The target was the pilus assembly protein PilZ from Pseudomonadota: MTIENENTSTSAQPDKRSEHRTPMKCKLKVSHPSIGDQIVTTRDISDGGVFLLTENIPMPPVGTVVQGQVQGMGETAPVLKMKIVRMEPAGIGLKFIS

The starting binder was a nanobody, numbered sequentially along its chain: AVQLQASGGGFVQPGGSLRLSCAASGFTFSFYSMGWFRQAPGKEREFVSAITAVRGRPYYADSVKGRFTISRDNSKNTVYLQMNSLRAEDTATYYCAAALFGSILLNRPEYYDYWGQGTQVTVSS

Computed backbone of the complex, before any changes:
Amino acid sequence: MTIENENTSTSAQPDKRSEHRTPMKCKLKVSHPSIGDQIVTTRDISDGGVFLLTENIPMPPVGTVVQGQVQGMGETAPVLKMKIVRMEPAGIGLKFIS
Amino acid sequence: AVQLQASGGGFVQPGGSLRLSCAASGFTFSFYSMGWFRQAPGKEREFVSAITAVRGRPYYADSVKGRFTISRDNSKNTVYLQMNSLRAEDTATYYCAAALFGSILLNRPEYYDYWGQGTQVTVSS
């Protein structure tokens, strides 16, 4: 990342739980040719990624890029590109990509 | 409809201060990282500062570190840029922008989904 370090008084506590994934439940439509459109719930979210609860839904393998779209916002949300980086029994972890 | 309304610009002498505000509506503000960019006539738009959606982590361009402070108030759907020790080279139109969740490329304008109309900052003696 070419963005430089923090330079504010609010960053005086570097070990704050701000790095922790925040539990944030919302519905996300995940799309990929191998799975079609699937509506799943987030377990947690961070600035760089999201964990999706996909129990019993077959997901493509780690490394696959999928599209995501937050549901229930009243208007069409922007489409996110995400890469699957981790698979667990409860679901998948994804990284937001650029 | 999504709106980002930037305000707080004006004329100021070198060494002075201004506080920019960007009021957001039409989306869930707490899900968006917010950024400030600026553009002087004849120049490309450049990154100034950003603050992430989840952790509220600030980032700054080298040229503004130590002088500018970004903050956000999710209860008011507003991001702020406190600009201190202003210099002539800070003269530009300042734009706020929003990106869904925490993109790792917050210094890249192409990763922002929504843009405000801008507010003019002029630093001159």
């Amino acid at each position: 990342m070419t963005i430089e370090n923090e330079n504010t008084s609010t960053s005086a506590q570097p070990d704050k739980r701000s790095e922790h994934r925040t539990p944030m439940k919302c519905k996300l439509k995940v799309s990929h040719p191998s799975i079609g459109d699937q509506i799943v719930t987030t377990r947690d979210i961070s600035d760089g990624g999201v964990f999706l609860l996909t129990e019993n839904i077959p997901m493509p393998p780690v490394g696959t890029v999928v599209q995501g779209q937050v549901q229930g916002m009243g208007e069409t949300a922007p489409v996110l590109k995400m890469k699957i980086v981790r698979m667990e029994p409860a679901g998948i972890g994804l990284k937001f990509i650029s | 409809a999504v709106q980002l309304q930037a305000s707080g610009g004006g004329f100021v002498q070198p060494g002075g201060s201004l506080r920019l505000s960007c009021a957001a509506s039409g989306f869930t503000f707490s899900f968006y990282s917010m950024g400030w960019f600026r553009q002087a006539p004849g120049k490309e738009r450049e990154f100034v500062s950003a603050i992430t959606a989840v952790r509220g982590r600030p980032y700054y361009a080298d040229s503004v570190k130590g002088r500018f402070t970004i903050s956000r108030d999710n209860s008011k759907n507003t991001v702020y840029l406190q600009m201190n020790s202003l210099r002539a080279e800070d003269t530009a139109t300042y734009y706020c922008a929003a990106a869904l969740f925490g993109s790792i490329l917050l210094n890249r304008p192409e990763y922002y989904d929504y843009w405000g109309q801008g507010t003019q900052v002029t630093v001159s003696s």

All structures and binding outcomes described here were computed rather than measured.

The first mutant carried R55S in CDR2. The contacts of Arg55 were unknown, because the starting nanobody could not be placed reliably on the target. As a result of R55S, predicted affinity increased. Ser55 hydrogen-bonded to target Asp47 through both backbone and side chain, suggesting that a small hydroxyl group suited this carboxylate better than a long, charged arm. This mutant became the parent sequence.

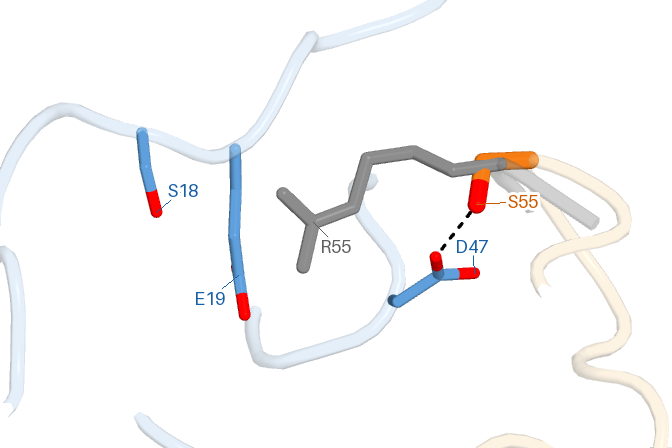
R55S is shown with target Ser18, Glu19 and Asp47, with the old side chain gray, the new one orange and target residues blue. In every panel, a dashed line is a polar contact in that particular model; some don't hold up in repeat predictions, and the text doesn't count them.

V54T was paired with S103Y. Binder Val54 had rested against target Ile45, Ser46 and Asp47, with a backbone hydrogen bond to the aspartate, which binder Ser103 also touched. The mutations severely compromised predicted affinity. No dependable binding mode remained. Added polarity beside Ile45 or crowding around Asp47 could have been responsible.

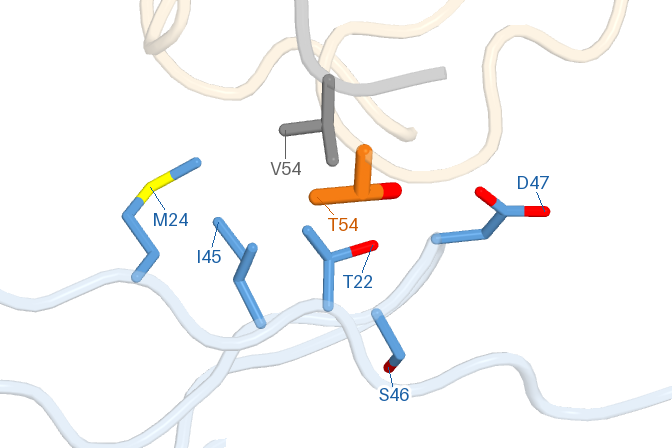
V54T is shown with target Ile45, Ser46 and Asp47.

S55H and R57Y replaced the serine bonded to target Asp47 and an arginine that grazed target Ser18 and Asp47. When they were introduced into the parent sequence, predicted binding declined. The nanobody's placement became uncertain. Histidine may have been too large to reproduce the serine's bonds, although its effect was not isolated.

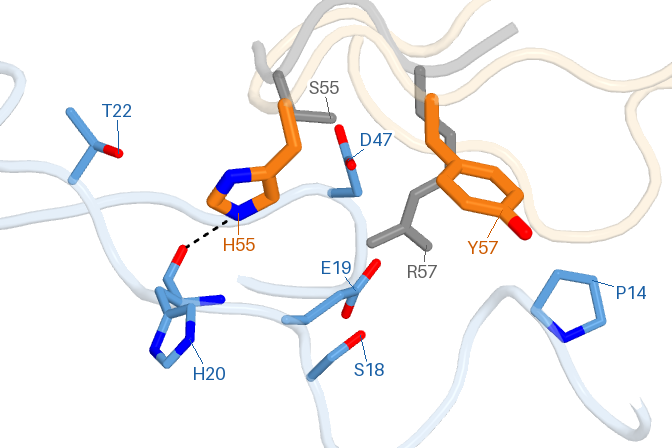
S55H and R57Y are shown with target Ser18, His20 and Asp47.

Y32L altered a CDR1 tyrosine that lay against target Met73. The predicted outcome was essentially no change in affinity. Leu32 made no lasting contact, but the nanobody shifted, bringing its Phe27 onto target Val70 and Met73 and its Tyr114 onto target Pro78, while its Leu100 left target Leu80. These exchanges may have balanced out. The mutation was not retained.

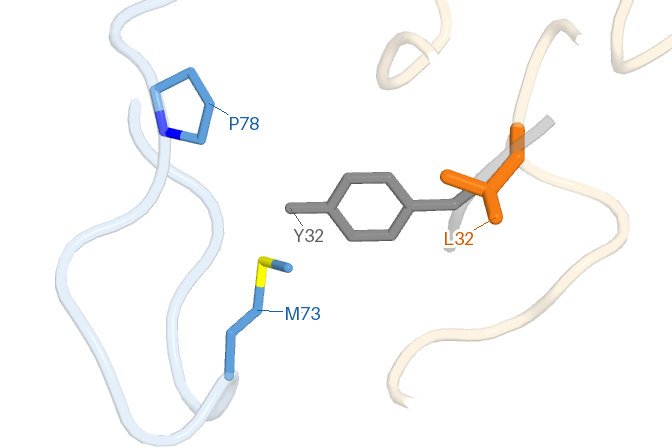
Y32L is shown with target Met73 and Pro78.

S55T changed the partner of target Asp47, while F101Y changed a CDR3 ring seated among target Met24, Ile45, Leu80 and Phe96. The consequence of this pair was much worse predicted binding. No trustworthy complex emerged. Tyrosine may have pushed a hydroxyl into nonpolar surroundings, and the extra methyl of threonine may have disturbed the bonding to Asp47.

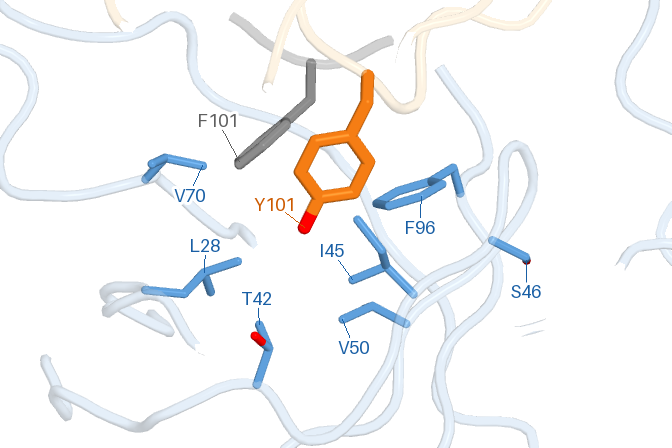
F101Y is shown with target Ile45, Val50, Val70 and Phe96.

S55K, made alone, exchanged the serine bonded to target Asp47 for lysine. Relative to the parent sequence, it was predicted to be detrimental to binding. Lys55 lay against target His20 and lost the bonds to Asp47. In the shifted complex, binder Gly102 gained a backbone bond to Asp47, but binder Val54 and Phe101 left target Ile45 and Met24, respectively. Close hydrogen bonding apparently mattered more here than complementary charge.

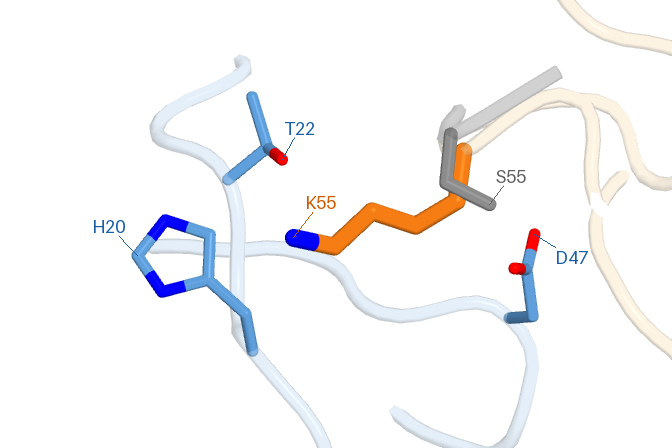
S55K is shown with target His20, Thr22 and Asp47.

R57L removed the arginine that brushed target Ser18 and Asp47. After this mutation, predicted affinity held. Leu57 leaned on target Arg17, and the nanobody moved so that its Ser55 bonded to the Arg17 backbone and its Tyr114 met target Pro78. The charge at position 57 seemed dispensable in this background, and the parent sequence was kept.

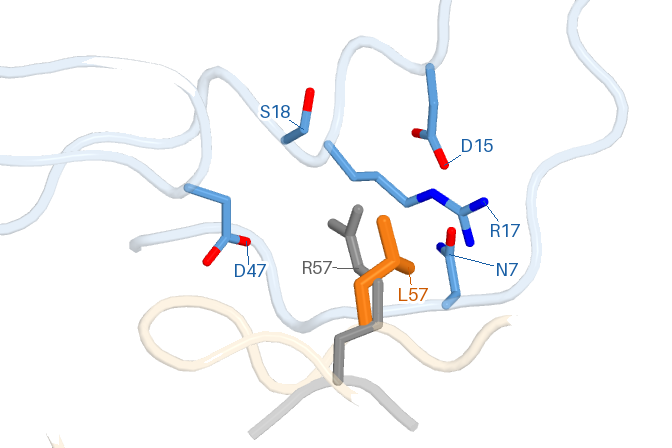
R57L is shown with target Arg17, Ser18 and Asp47.

F101P and P109A replaced the ring contacting target Met24, Ile45, Leu80 and Phe96, and a proline with no regular partner. The mutations compromised modelled affinity. Pro101 kept only Phe96. As the nanobody resettled, its Phe31 reached target Ile45 and Leu80, its Gly102 bonded to target Ser98, and its Val54 lost packing against target Asp47. Proline probably could not fill the aromatic ring's space, though P109A may have contributed.

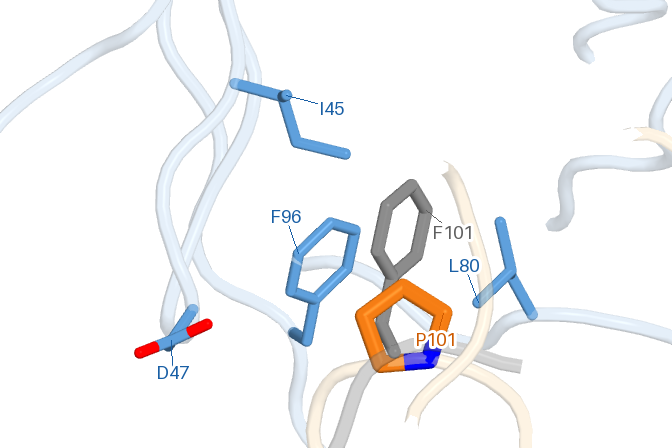
F101P is shown with target Ile45, Leu80 and Phe96, with the old binder laid onto the new pose.

G26K, at a CDR1 glycine without persistent target contact, was combined with F101Y, at the ring in the target's nonpolar patch. When both entered the parent sequence, computed binding declined. The complex was too uncertain to assign contacts. Both mutants containing Tyr101 had thus lost ground, consistent with a cost for burying its hydroxyl, but neither tested it alone.

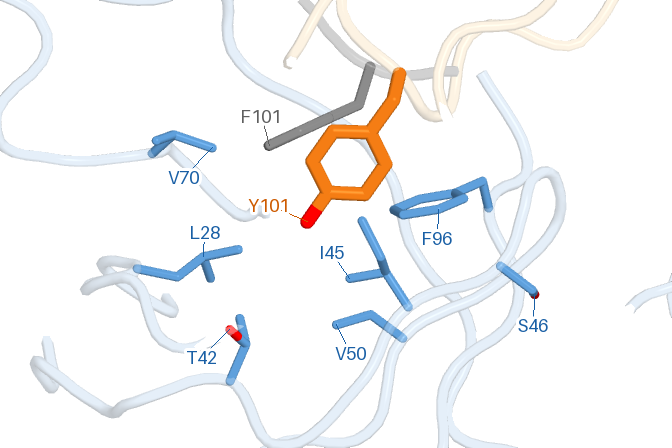
F101Y is shown with target Leu28, Ile45, Val70 and Phe96.

T28V and G102H changed lightly engaged residues: binder Thr28 skimmed target Met73, and binder Gly102 skimmed target Asp47 and Phe96. The predicted outcome was a loss of affinity. Val28 sat more firmly on Met73 and His102 kept the same faint contacts, so the contacts did not explain the loss. CDR3 may have needed the backbone freedom of glycine.

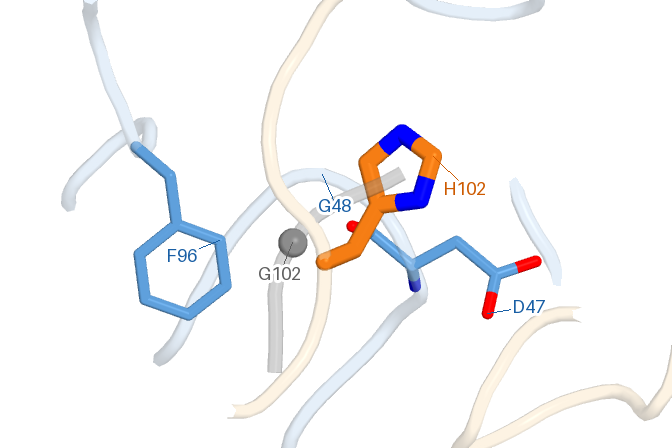
G102H is shown with target Asp47, Gly48 and Phe96.

T52Q and L100R replaced a threonine hydrogen-bonded to target Asp47 and a leucine lying on target Pro78 and Leu80. Their joint consequence was a steep fall in predicted binding. The nanobody had no convincing placement. Glutamine may have overreached the aspartate, while arginine would have brought charge onto a hydrophobic surface.

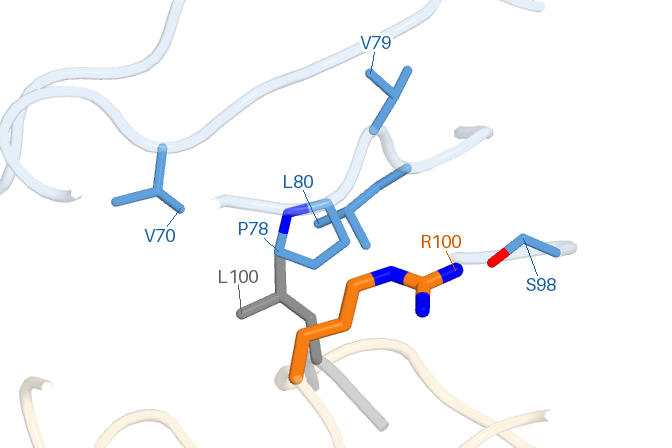
L100R is shown with target Val70, Pro78 and Leu80.

V54N and D113Y altered the valine beside target Ile45, Ser46 and Asp47 and an aspartate touching target Pro78. The pair was expected to weaken binding relative to the parent sequence. No reliable contacts could be read. As with Thr54, a polar side chain may have matched Ile45 poorly, but the accompanying mutation again left the cause open.

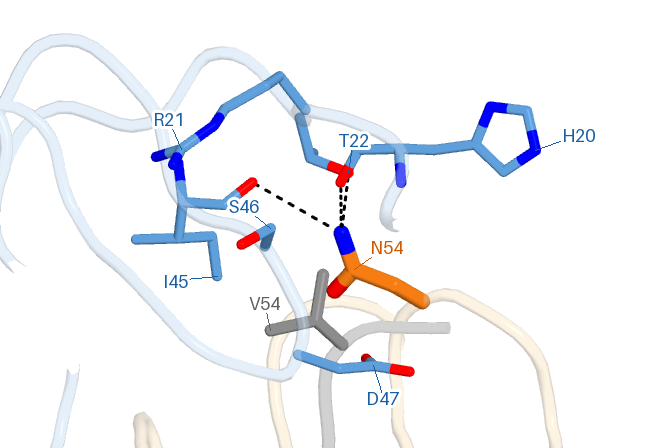
V54N is shown with target Thr22, Ile45, Ser46 and Asp47.

L100F and L105R both lay in CDR3, where Leu100 touched target Pro78 and Leu80 and Leu105 had no consistent partner. As a result of these mutations, predicted affinity increased greatly. Phe100 kept the leucine's contacts and extended to target Val70, Met73 and Ala77, while Arg105 formed a salt bridge with target Glu4. The nanobody shifted, pairing its Arg57 with target Glu6 and releasing its Tyr32, Phe101 and Asp113 from target Met73, Met24 and Pro78, respectively. Broader hydrophobic coverage and the new charge pairs could both have helped. This mutant became the parent sequence.

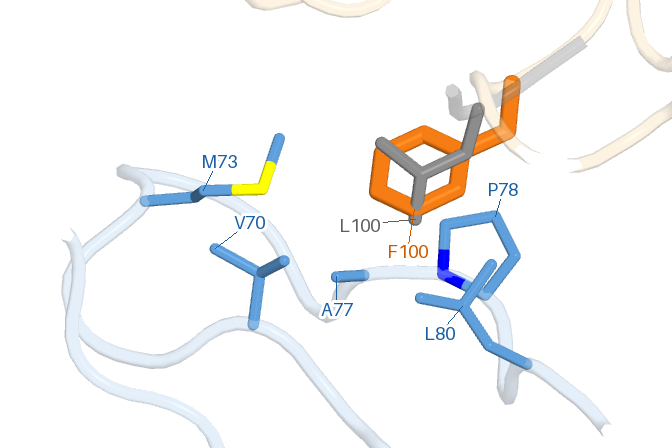
L100F is shown with target Val70, Met73, Ala77, Pro78 and Leu80.

N107D and Y111S changed residues resting on target Thr2 and Ser98, respectively. The mutations left predicted affinity about the same and were not carried forward. Asp107 touched target Ile3, Ser111 lost steady contact, and a shift broke the salt bridge between binder Arg57 and target Glu6. The lost interactions presumably contributed little or were offset.

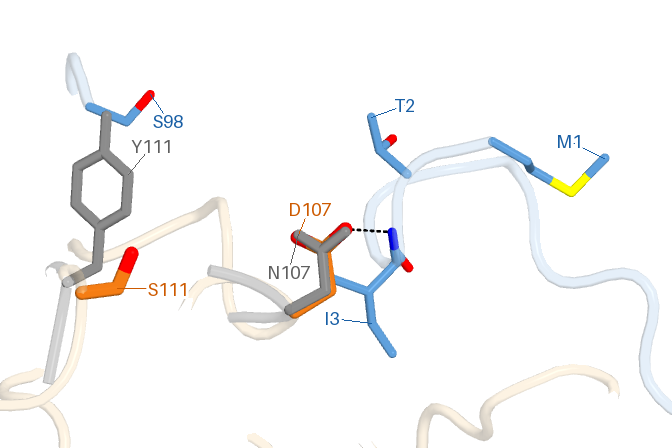
N107D and Y111S are shown with target Thr2, Ile3 and Ser98.

S55K was next combined with R108D. Binder Ser55 now touched target His20 besides bonding to target Asp47, whereas binder Arg108 had no stable contact. When the pair was introduced, modelled binding declined sharply. Lys55 still lay against Asp47 and kept the backbone bond, but the side-chain bond disappeared. In the altered pose, binder Ala53 gained a backbone bond to Asp47 and binder Arg57 lost target Glu6. The result agreed with that of lysine alone, although the charge reversal may have added to the penalty.

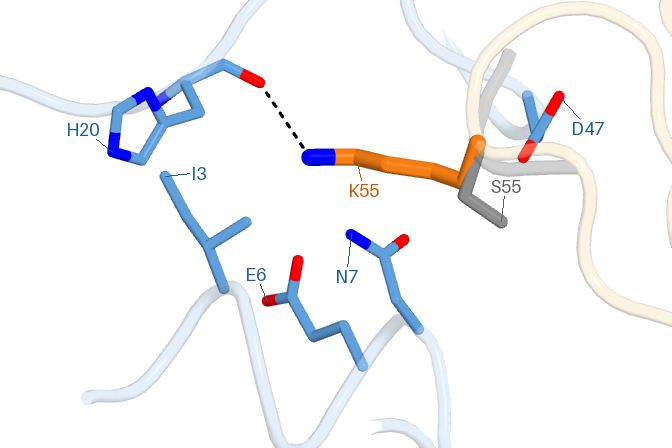
S55K is shown with target Glu6, His20 and Asp47, with the old binder laid onto the new pose.

Y111T shortened the side chain that lay on target Ser98. The predicted outcome was little change in affinity. Thr111 found no lasting partner, supporting the inference from Ser111 that this ring was dispensable. The parent sequence was unchanged.

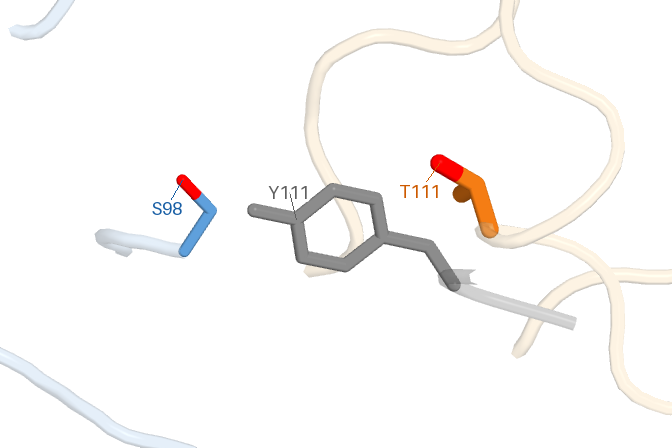
Y111T is shown with target Ser98.

S33N and R105Y replaced a CDR1 serine without steady contact and the arginine paired with target Glu4. The consequence was a large improvement in predicted binding. Asn33 only grazed target Ile3, while Tyr105 settled against target Thr2 and Ser98. Binder Ile104 gained a backbone-to-backbone hydrogen bond with Ser98, and binder Val54 ceased packing against target Asp47. A ring spanning both ends of the target chain may have been worth more than the salt bridge, though the two mutations were not separated. Both were kept.

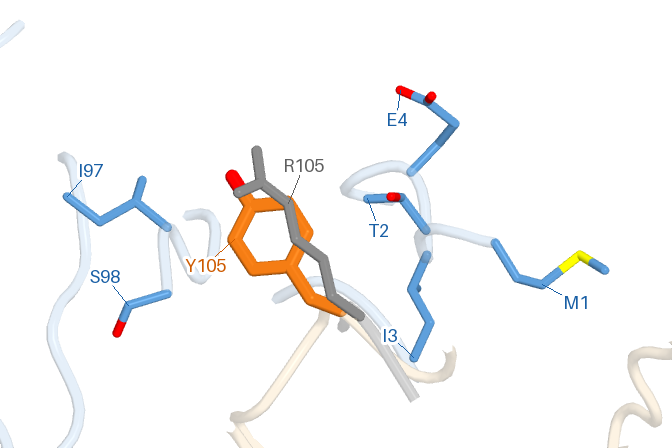
R105Y is shown with target Thr2, Glu4 and Ser98.

The best design overall differed from the start by S33N, R55S, L100F and L105Y: AVQLQASGGGFVQPGGSLRLSCAASGFTFSFYNMGWFRQAPGKEREFVSAITAVSGRPYYADSVKGRFTISRDNSKNTVYLQMNSLRAEDTATYYCAAAFFGSIYLNRPEYYDYWGQGTQVTVSS

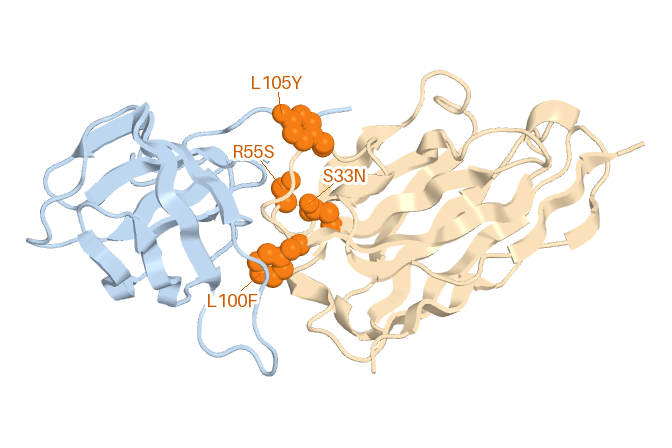
The whole final complex is shown with the target pale blue, the binder pale orange and the side chains that differ from the start as orange spheres.

Taken together, the predictions favored a binder that engaged three regions of PilZ. Around target Asp47, they favored small hydrogen-bonding side chains, the binder's Thr52 and Ser55, with its nonpolar Val54 against target Ile45. On the target's hydrophobic surface, which included Met24, Ile45, Val70, Met73, Pro78, Leu80 and Phe96, they favored nonpolar aromatic rings, supplied by binder Phe31, Phe100 and Phe101. At the ends of the target chain, binder Ile104, Leu106 and Asn107 formed backbone hydrogen bonds with target Met1, Ile3 or Ser98, supported by packing from binder Phe47, Tyr59 and Tyr105.

Binder positions 32, 57, 107 and 111 tolerated some substitution. The clearest thing to avoid was a long, basic side chain at position 55. Less certainly, because the evidence came from paired mutations, the predictions also disfavored glutamine at 52, polar residues at 54, charge at 100, tyrosine or proline at 101, and added bulk at 102 or 103.